Client: The target is an archaeal CRM domain-containing protein, with this sequence: MQNIHDLEPVLRIGKNGVTENIINDIKILVKKKKNVKIKVLRSALSSATMKDIADKILKETNLRIIQLRGHSIVVSR

The starting nanobody is: QVQLVESGGGLVQAEGSLRLSCLVSGDIFDLYVIGWYRQAPGKQREFVARITFLDSKTYADSVRGRFTISKDNSKKTLYLQMGSLQPEDTAVYYCRLRSNGDYWGQGTQVTVSS

In silico complex, binder last:
């Protein structure tokens, strides 16, 4: 079983924040991977916190957040 | 060990109101979503409402405007205020917590008579 600390990010959230396209990409990726690591770029954090980003993902998906560390979020089905 | 216990169900006449409660015990990861699902006889379990750790709320179309989800963090309790109840709202209502784990309560029966 893959250690979530060793996951490589497969999505990046940038200046446009958590868009509909990002939400759709997360949904597609979690069908293929149990755990998906998302990197949040500094440009996304000028107007939002890491918790704001996490909250929008939770609001708009039926996923879990299993880790928030630094600028990375790991989501799971 | 996380446990969810629902209460507040019962028999109510159409157009009536009920408030459901879900008591959460155990330690949970602070980035969570908690909500309500329901299952009528012979139907699949369906989403009703959810609320995130930052109080962002989402409702199913069938209940929007009639039901209000809320939580009291100090009491570790989730609520569902149900108003304008109709017979089609009759179901077992389940509390569900999604955090680093995925947890369900045992359910509470709501019966709406005409």
């Amino acid at each position: 079983m893959q250690n979530i600390h060793d996951l490589e990010p497969v999505l990046r959230i940038g200046k446009n924040g958590v868009t509909e396209n990002i939400i759709n990409d997360i949904k597609i990726l979690v069908k293929k991977k149990k755990n998906v690591k998302i990197k949040v770029l500094r440009s996304a954090l000028s107007s939002a916190t890491m918790k704001d980003i996490a909250d929008k993902i939770l609001k708009e998906t039926n996923l879990r957040i299993i880790q928030l560390r630094g600028h990375s979020i790991v989501v799971s089905r | 060990q996380v446990q969810l216990v629902e209460s507040g169900g019962g028999l109510v006449q159409a157009e009536g109101s009920l408030r459901l409660s879900c008591l959460v015990s155990g330690d949970i990861f602070d980035l969570y979503v908690i909500g309500w699902y329901r299952q009528a006889p012979g139907k699949q379990r369906e989403f009703v409402a959810r609320i995130t750790f930052l109080d962002s709320k989402t409702y199913a179309d069938s209940v929007r405007g009639r039901f209000t989800i809320s939580k009291d963090n100090s009491k570790k309790t989730l609520y569902l205020q149900m108003g304008s109840l109709q017979p089609e709202d009759t179901a077992v209502y389940y509390c569900r917590l999604r955090s680093n784990g995925d947890y369900w309560g045992q359910g509470t029966q709501v019966t709406v008579s005409s």

How does it sit?

Consultant: Structures and outcomes here are all computed, not measured, and each chain is numbered sequentially. The binder's CDR2 lies against a target helix, where Thr52 and Ser56 hydrogen-bond to Asp55, Phe53 rests on Lys51, Asp55 and Leu58, and Arg50 bonds to the Lys59 backbone. From CDR1, Phe29 and Leu31 reach the target strand carrying Ile65, Ile66 and Leu68. CDR3 lies by the target's Asn62 and Arg64.

Client: What does the first step, D102E in CDR3, do?

Consultant: Predicted affinity is essentially unchanged, so the starting design remains the incumbent, the best so far. The binder's Asp102 only grazes the target's Arg64, and the longer glutamate finds no lasting partner.

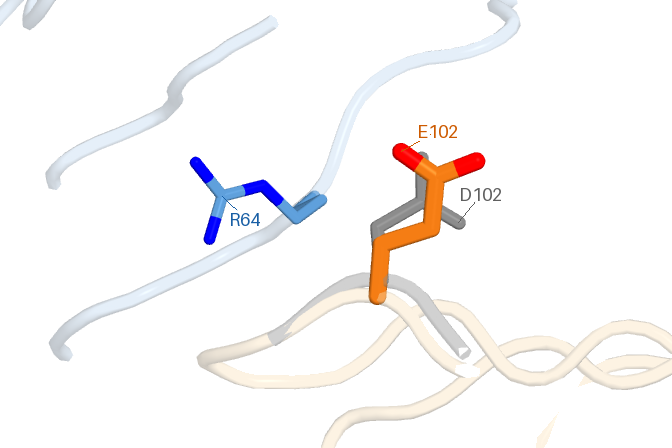
D102E beside the target's Arg64, with the old side chain gray, the new one orange and target residues blue. These views use one predicted model apiece and draw its polar contacts as dashes; only those that persist from model to model count as bonds in the text.

Client: And D30P in CDR1?

Consultant: Predicted affinity rises, and this becomes the incumbent. The binder's Asp30 forms a salt bridge with the target's Lys51, whereas proline makes no consistent contact. The contacts don't explain the gain, though proline may stiffen the loop in a useful shape.

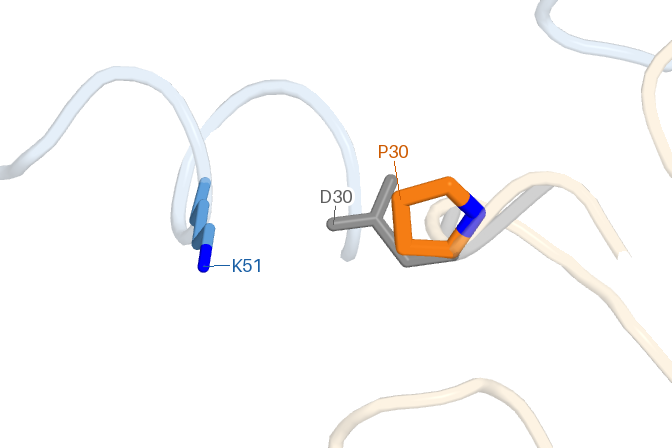
D30P with the target's Lys51.

Client: What about L54F in CDR2?

Consultant: It is predicted to bind much more weakly. Phenylalanine still touches the target's Asp55, but Leu54's backbone hydrogen bond to that residue disappears. The binder's Phe29, Thr52 and Phe53 each lose a contact too, suggesting that the ring unsettles the wider fit.

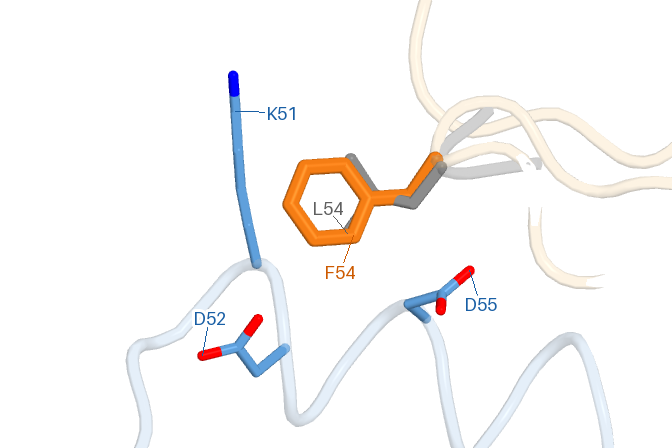
L54F with the target's Lys51, Asp52 and Asp55.

Client: How does V33A/G101L fare?

Consultant: The pair is predicted to improve binding, and both mutations are kept. In CDR1, alanine touches the target's Leu58 as valine does; in CDR3, leucine only brushes Arg64, like glycine. Elsewhere, the binder's Arg50 and Thr58 gain hydrogen bonds to the backbone of Leu58 and Lys59 respectively, and Arg98 settles against Asn62. The binder may sit more snugly, but neither mutation can be credited alone.

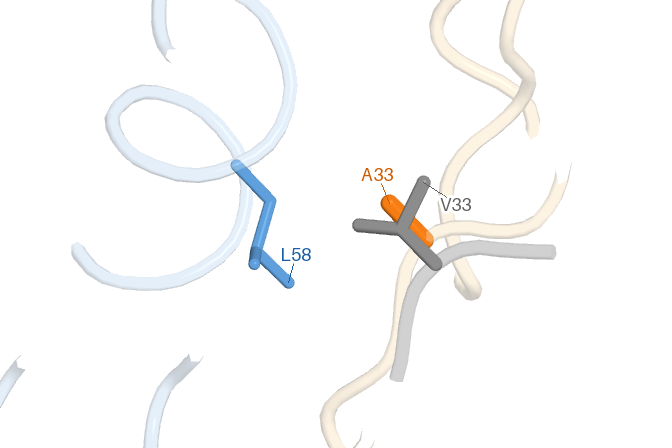
V33A with the target's Leu58.

Client: What happens with L31F/L54Y?

Consultant: Predicted affinity falls sharply. Phe31 keeps leucine's contacts with the target's Ile65 and Leu68 and adds Lys51. Tyr54 also reaches Lys51, but loses the backbone bond to Asp55. That echoes L54F, although the blame cannot be divided.

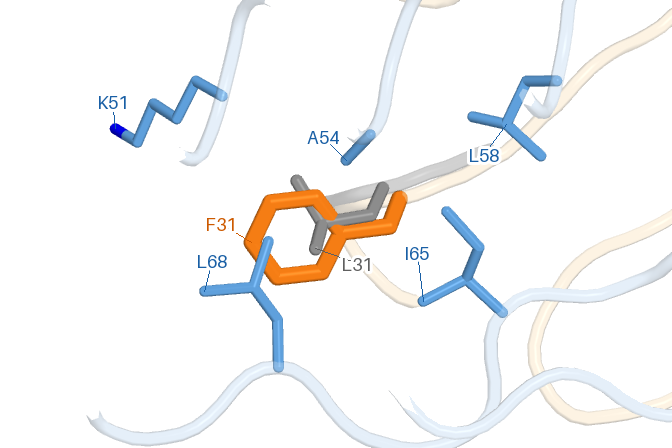
L31F with the target's Lys51, Ala54, Leu58, Ile65 and Leu68.

Client: And T58V in CDR2?

Consultant: This is predicted to bind more tightly and becomes the incumbent. The binder's Thr58 hydrogen-bonds to the target's Lys59 backbone; valine, similar in shape but nonpolar, rests against that lysine instead. The binder's Phe53 gains contact with Ala54, while Arg98 lies less closely on Asn62. Lysine's long hydrocarbon stem plausibly suits a nonpolar neighbor.

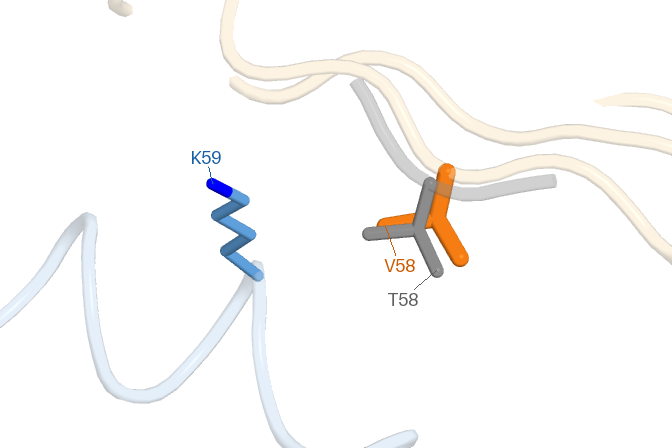
T58V with the target's Lys59.

Client: What does S56K do in the same loop?

Consultant: Predicted affinity is far lower. The binder's Ser56 hydrogen-bonds to the target's Asp55 and touches Lys59, but the variant has no reliable modelled placement. Lysine could in principle pair with Asp55, yet it may be too long, and it brings positive charge near Lys59.

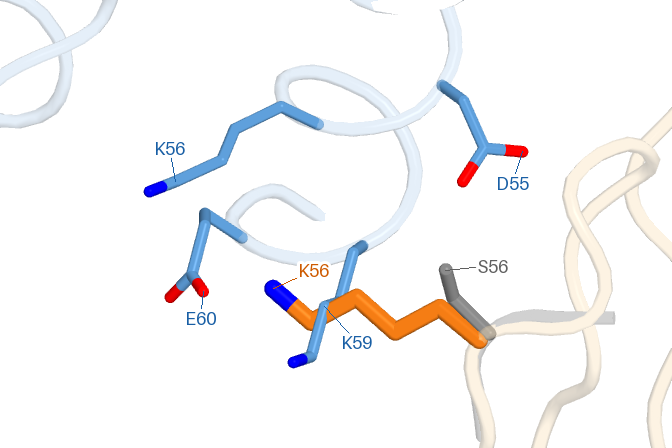
S56K laid onto the earlier design's pose, with the target's Asp55, Lys56, Lys59 and Glu60.

Client: What about F29Y/F53L?

Consultant: Together they are predicted to impair binding severely. In the incumbent, Phe29 covers the target's Ile65 and Ile66, and Phe53 spans Lys51, Ala54, Asp55 and Leu58. The variant's position is uncertain, so either the added hydroxyl or the lost ring could be responsible.

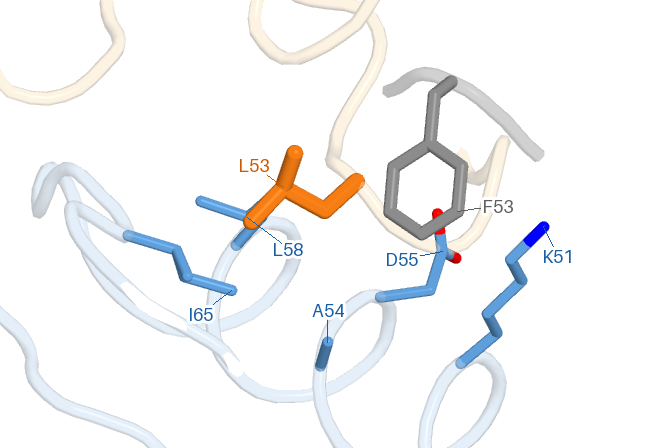
F53L laid onto the earlier design's pose, with the target's Lys51, Ala54, Asp55, Leu58 and Ile65.

Client: And R50L/L54I?

Consultant: Predicted affinity falls steeply, and no dependable binding arrangement emerges. The binder's Arg50 bonds to the target backbone at Leu58, Lys59 and Thr61, which a leucine side chain cannot do. Isoleucine's branching may also disturb position 54 against Asp55; the effects aren't separable.

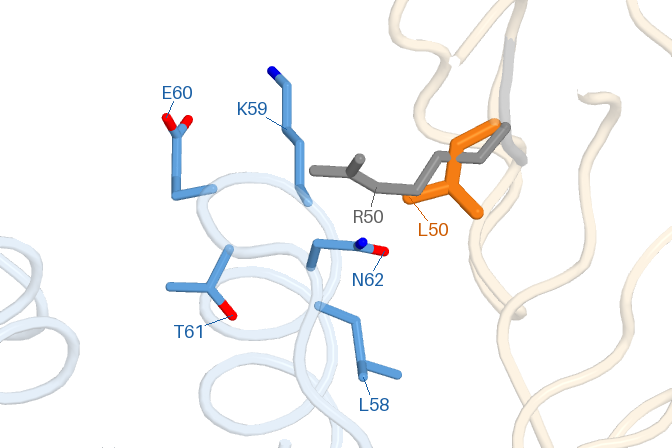
R50L laid onto the earlier design's pose, with target residues Leu58 through Asn62.

Client: How does S56H compare with the incumbent?

Consultant: Its predicted affinity is lower. Histidine preserves serine's hydrogen bond to the target's Asp55 and its contact with Lys59, and the binder's Phe53 adds a backbone bond to Asp55. The contacts leave the decline unexplained, though the ring may be a tight fit.

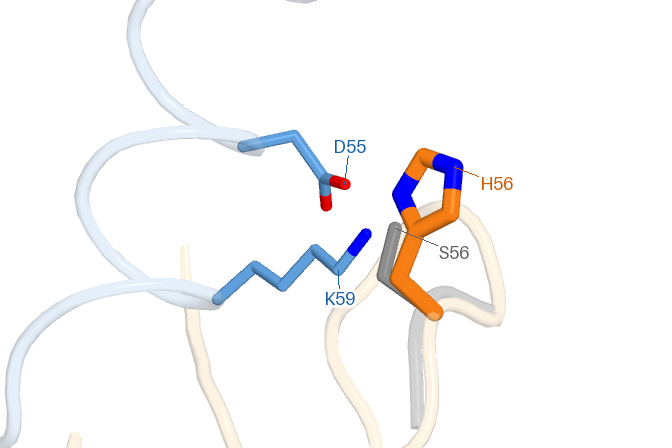
S56H with the target's Asp55 and Lys59.

Client: What comes of S99W in CDR3?

Consultant: It is predicted to bind far more weakly. Serine skims the target's Arg64 and Ile65, and tryptophan merely adds a glancing touch on Ile66. Meanwhile the binder's Phe29 loses both isoleucines, so the bulky ring may displace a useful hydrophobic contact.

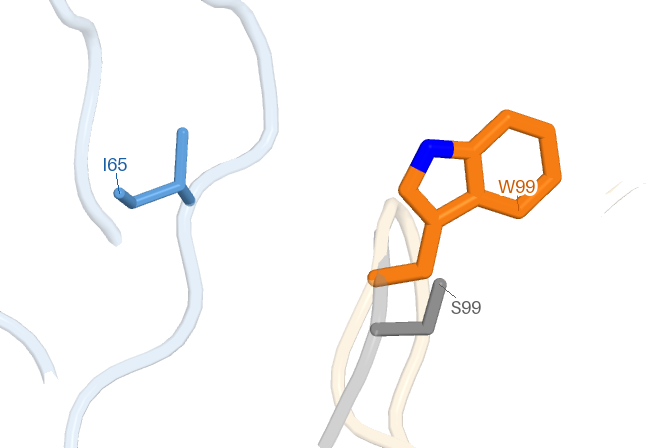
S99W with the target's Ile65.

Client: And F53I?

Consultant: Predicted affinity drops greatly. The binder's Phe53 stretches across the target helix from Lys51 to Leu58, whereas with isoleucine the complex cannot be modelled with confidence. A smaller, branched side chain probably cannot replace that broad, flat ring.

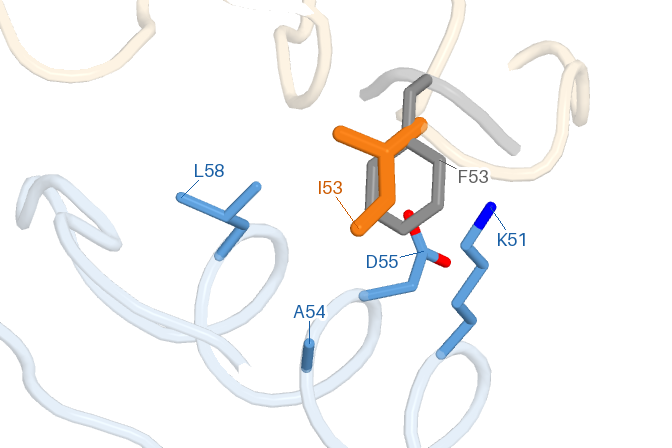
F53I with the target's Lys51, Ala54, Asp55 and Leu58.

Client: What does S56W do?

Consultant: It is predicted to impair binding heavily. Tryptophan keeps serine's contact with the target's Lys59 but loses the hydrogen bond to Asp55, despite a new backbone bond there from the binder's Phe53. Taken with lysine and histidine, this suggests the position wants a small hydrogen-bond donor.

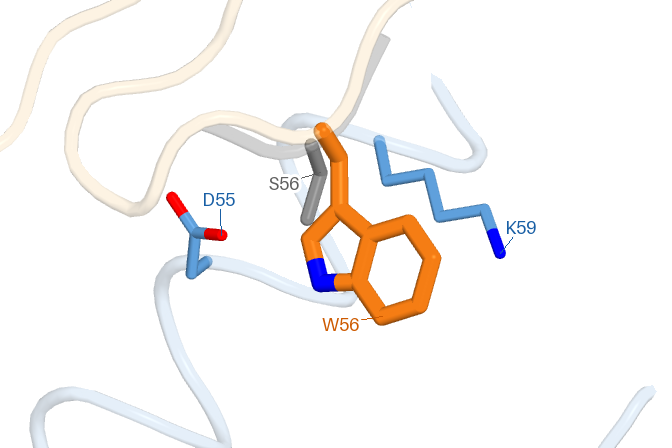
S56W with the target's Asp55 and Lys59.

Client: What about L54G?

Consultant: Predicted affinity is much lower, with no trustworthy placement. Glycine removes the side chain that leans on the target's Asp55 and may loosen the backbone that bonds to it. Since phenylalanine also fares poorly, leucine's particular shape seems to matter.

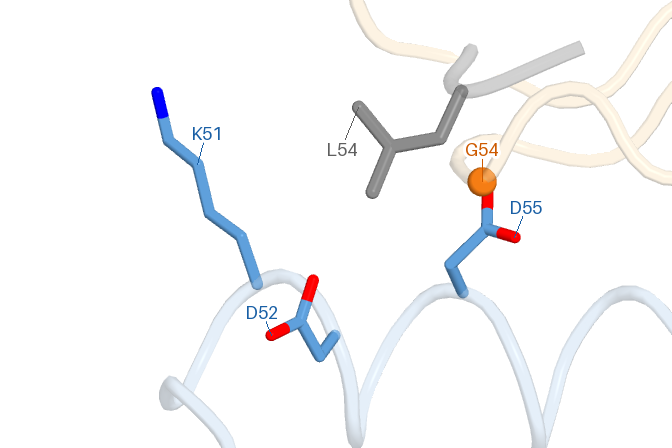
L54G laid onto the earlier design's pose, with the target's Lys51, Asp52 and Asp55.

Client: And F29V/R50N?

Consultant: The pair is predicted to bind much more weakly. Val29 loses phenylalanine's hold on the target's Ile65 and Ile66, and Asn50 just grazes Leu58, without arginine's backbone bonds. The binder's Arg98 also loses its bond to Asn62 and moves away from Arg64. Both replacements look too short, but their shares are unknown.

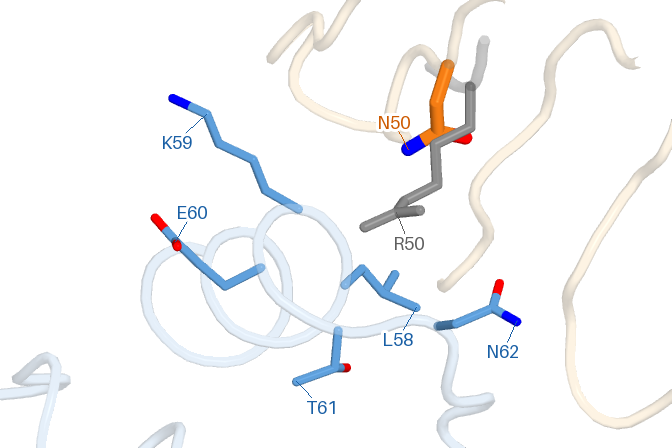
R50N with target residues Leu58 through Asn62.

Client: How does T52R in CDR2 fare?

Consultant: Predicted affinity plunges. The binder's Thr52 bonds to the target's Asp55 while nestling against Leu58 and Lys59; with arginine, the binder's location is unresolved. There is probably too little room for so long a side chain.

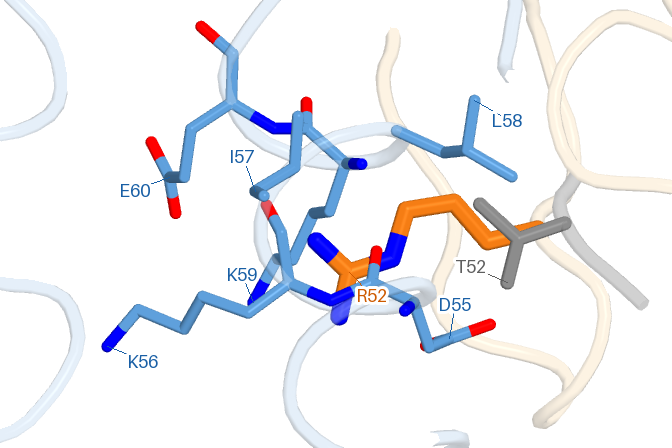
T52R laid onto the earlier design's pose, with target residues Asp55 through Glu60.

Client: And L54D?

Consultant: This is predicted to impair binding badly, leaving no convincing arrangement. Aspartate replaces leucine's nonpolar contact with a negative charge near the target's Asp55 and Asp52. Repulsion may compound the loss of leucine's fit.

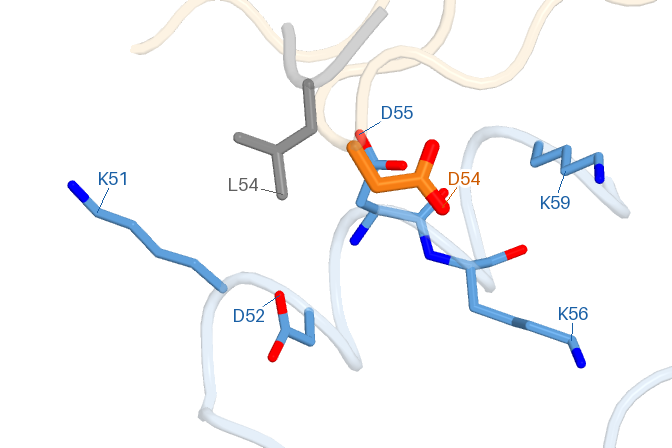
L54D laid onto the earlier design's pose, with the target's Lys51, Asp52, Asp55, Lys56 and Lys59.

Client: Which design is best overall?

Consultant: The one carrying D30P/V33A/G101L/T58V. It has a confidently modelled interface and is predicted to bind far more tightly than the start. Its sequence is: QVQLVESGGGLVQAEGSLRLSCLVSGDIFPLYAIGWYRQAPGKQREFVARITFLDSKVYADSVRGRFTISKDNSKKTLYLQMGSLQPEDTAVYYCRLRSNLDYWGQGTQVTVSS

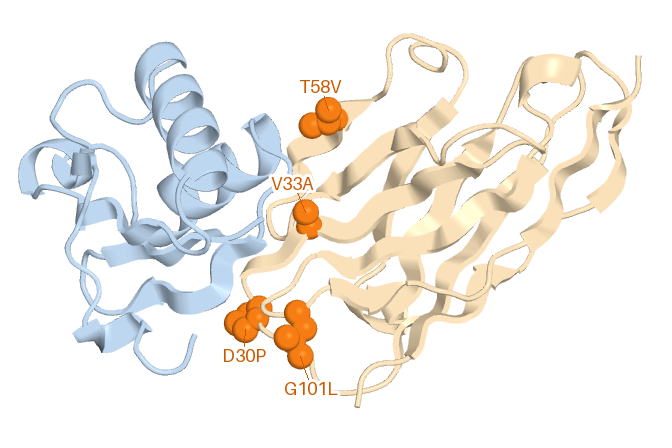
The final complex, with the target pale blue, the binder pale orange and side chains that differ from the start as orange spheres.

Client: So what does this target want from a binder?

Consultant: The predictions favor a closely fitted CDR2 on the helix around the target's Asp55. That means small hydrogen-bonding side chains at binder positions 52 and 56, phenylalanine at 53, leucine at 54, and nonpolar valine at 58 against Lys59. Arg50 supplies long-reaching bonds to the target backbone, although it changes only in paired mutations.

Alongside, the favored design lays Phe29 and Leu31 on the target's hydrophobic strand, while Arg98, Asn100 and framework Tyr37 hydrogen-bond around Asn62 and Arg64. Proline is preferred to a salt-bridging aspartate at binder position 30, and Ala33 and Leu101 are supported as a pair.

The predictions argue against bulk at binder positions 52, 56 and 99, against losing the ring at 53, and against aromatic, acidic or absent side chains at 54, even where a replacement seems to offer an extra contact or an attractive charge.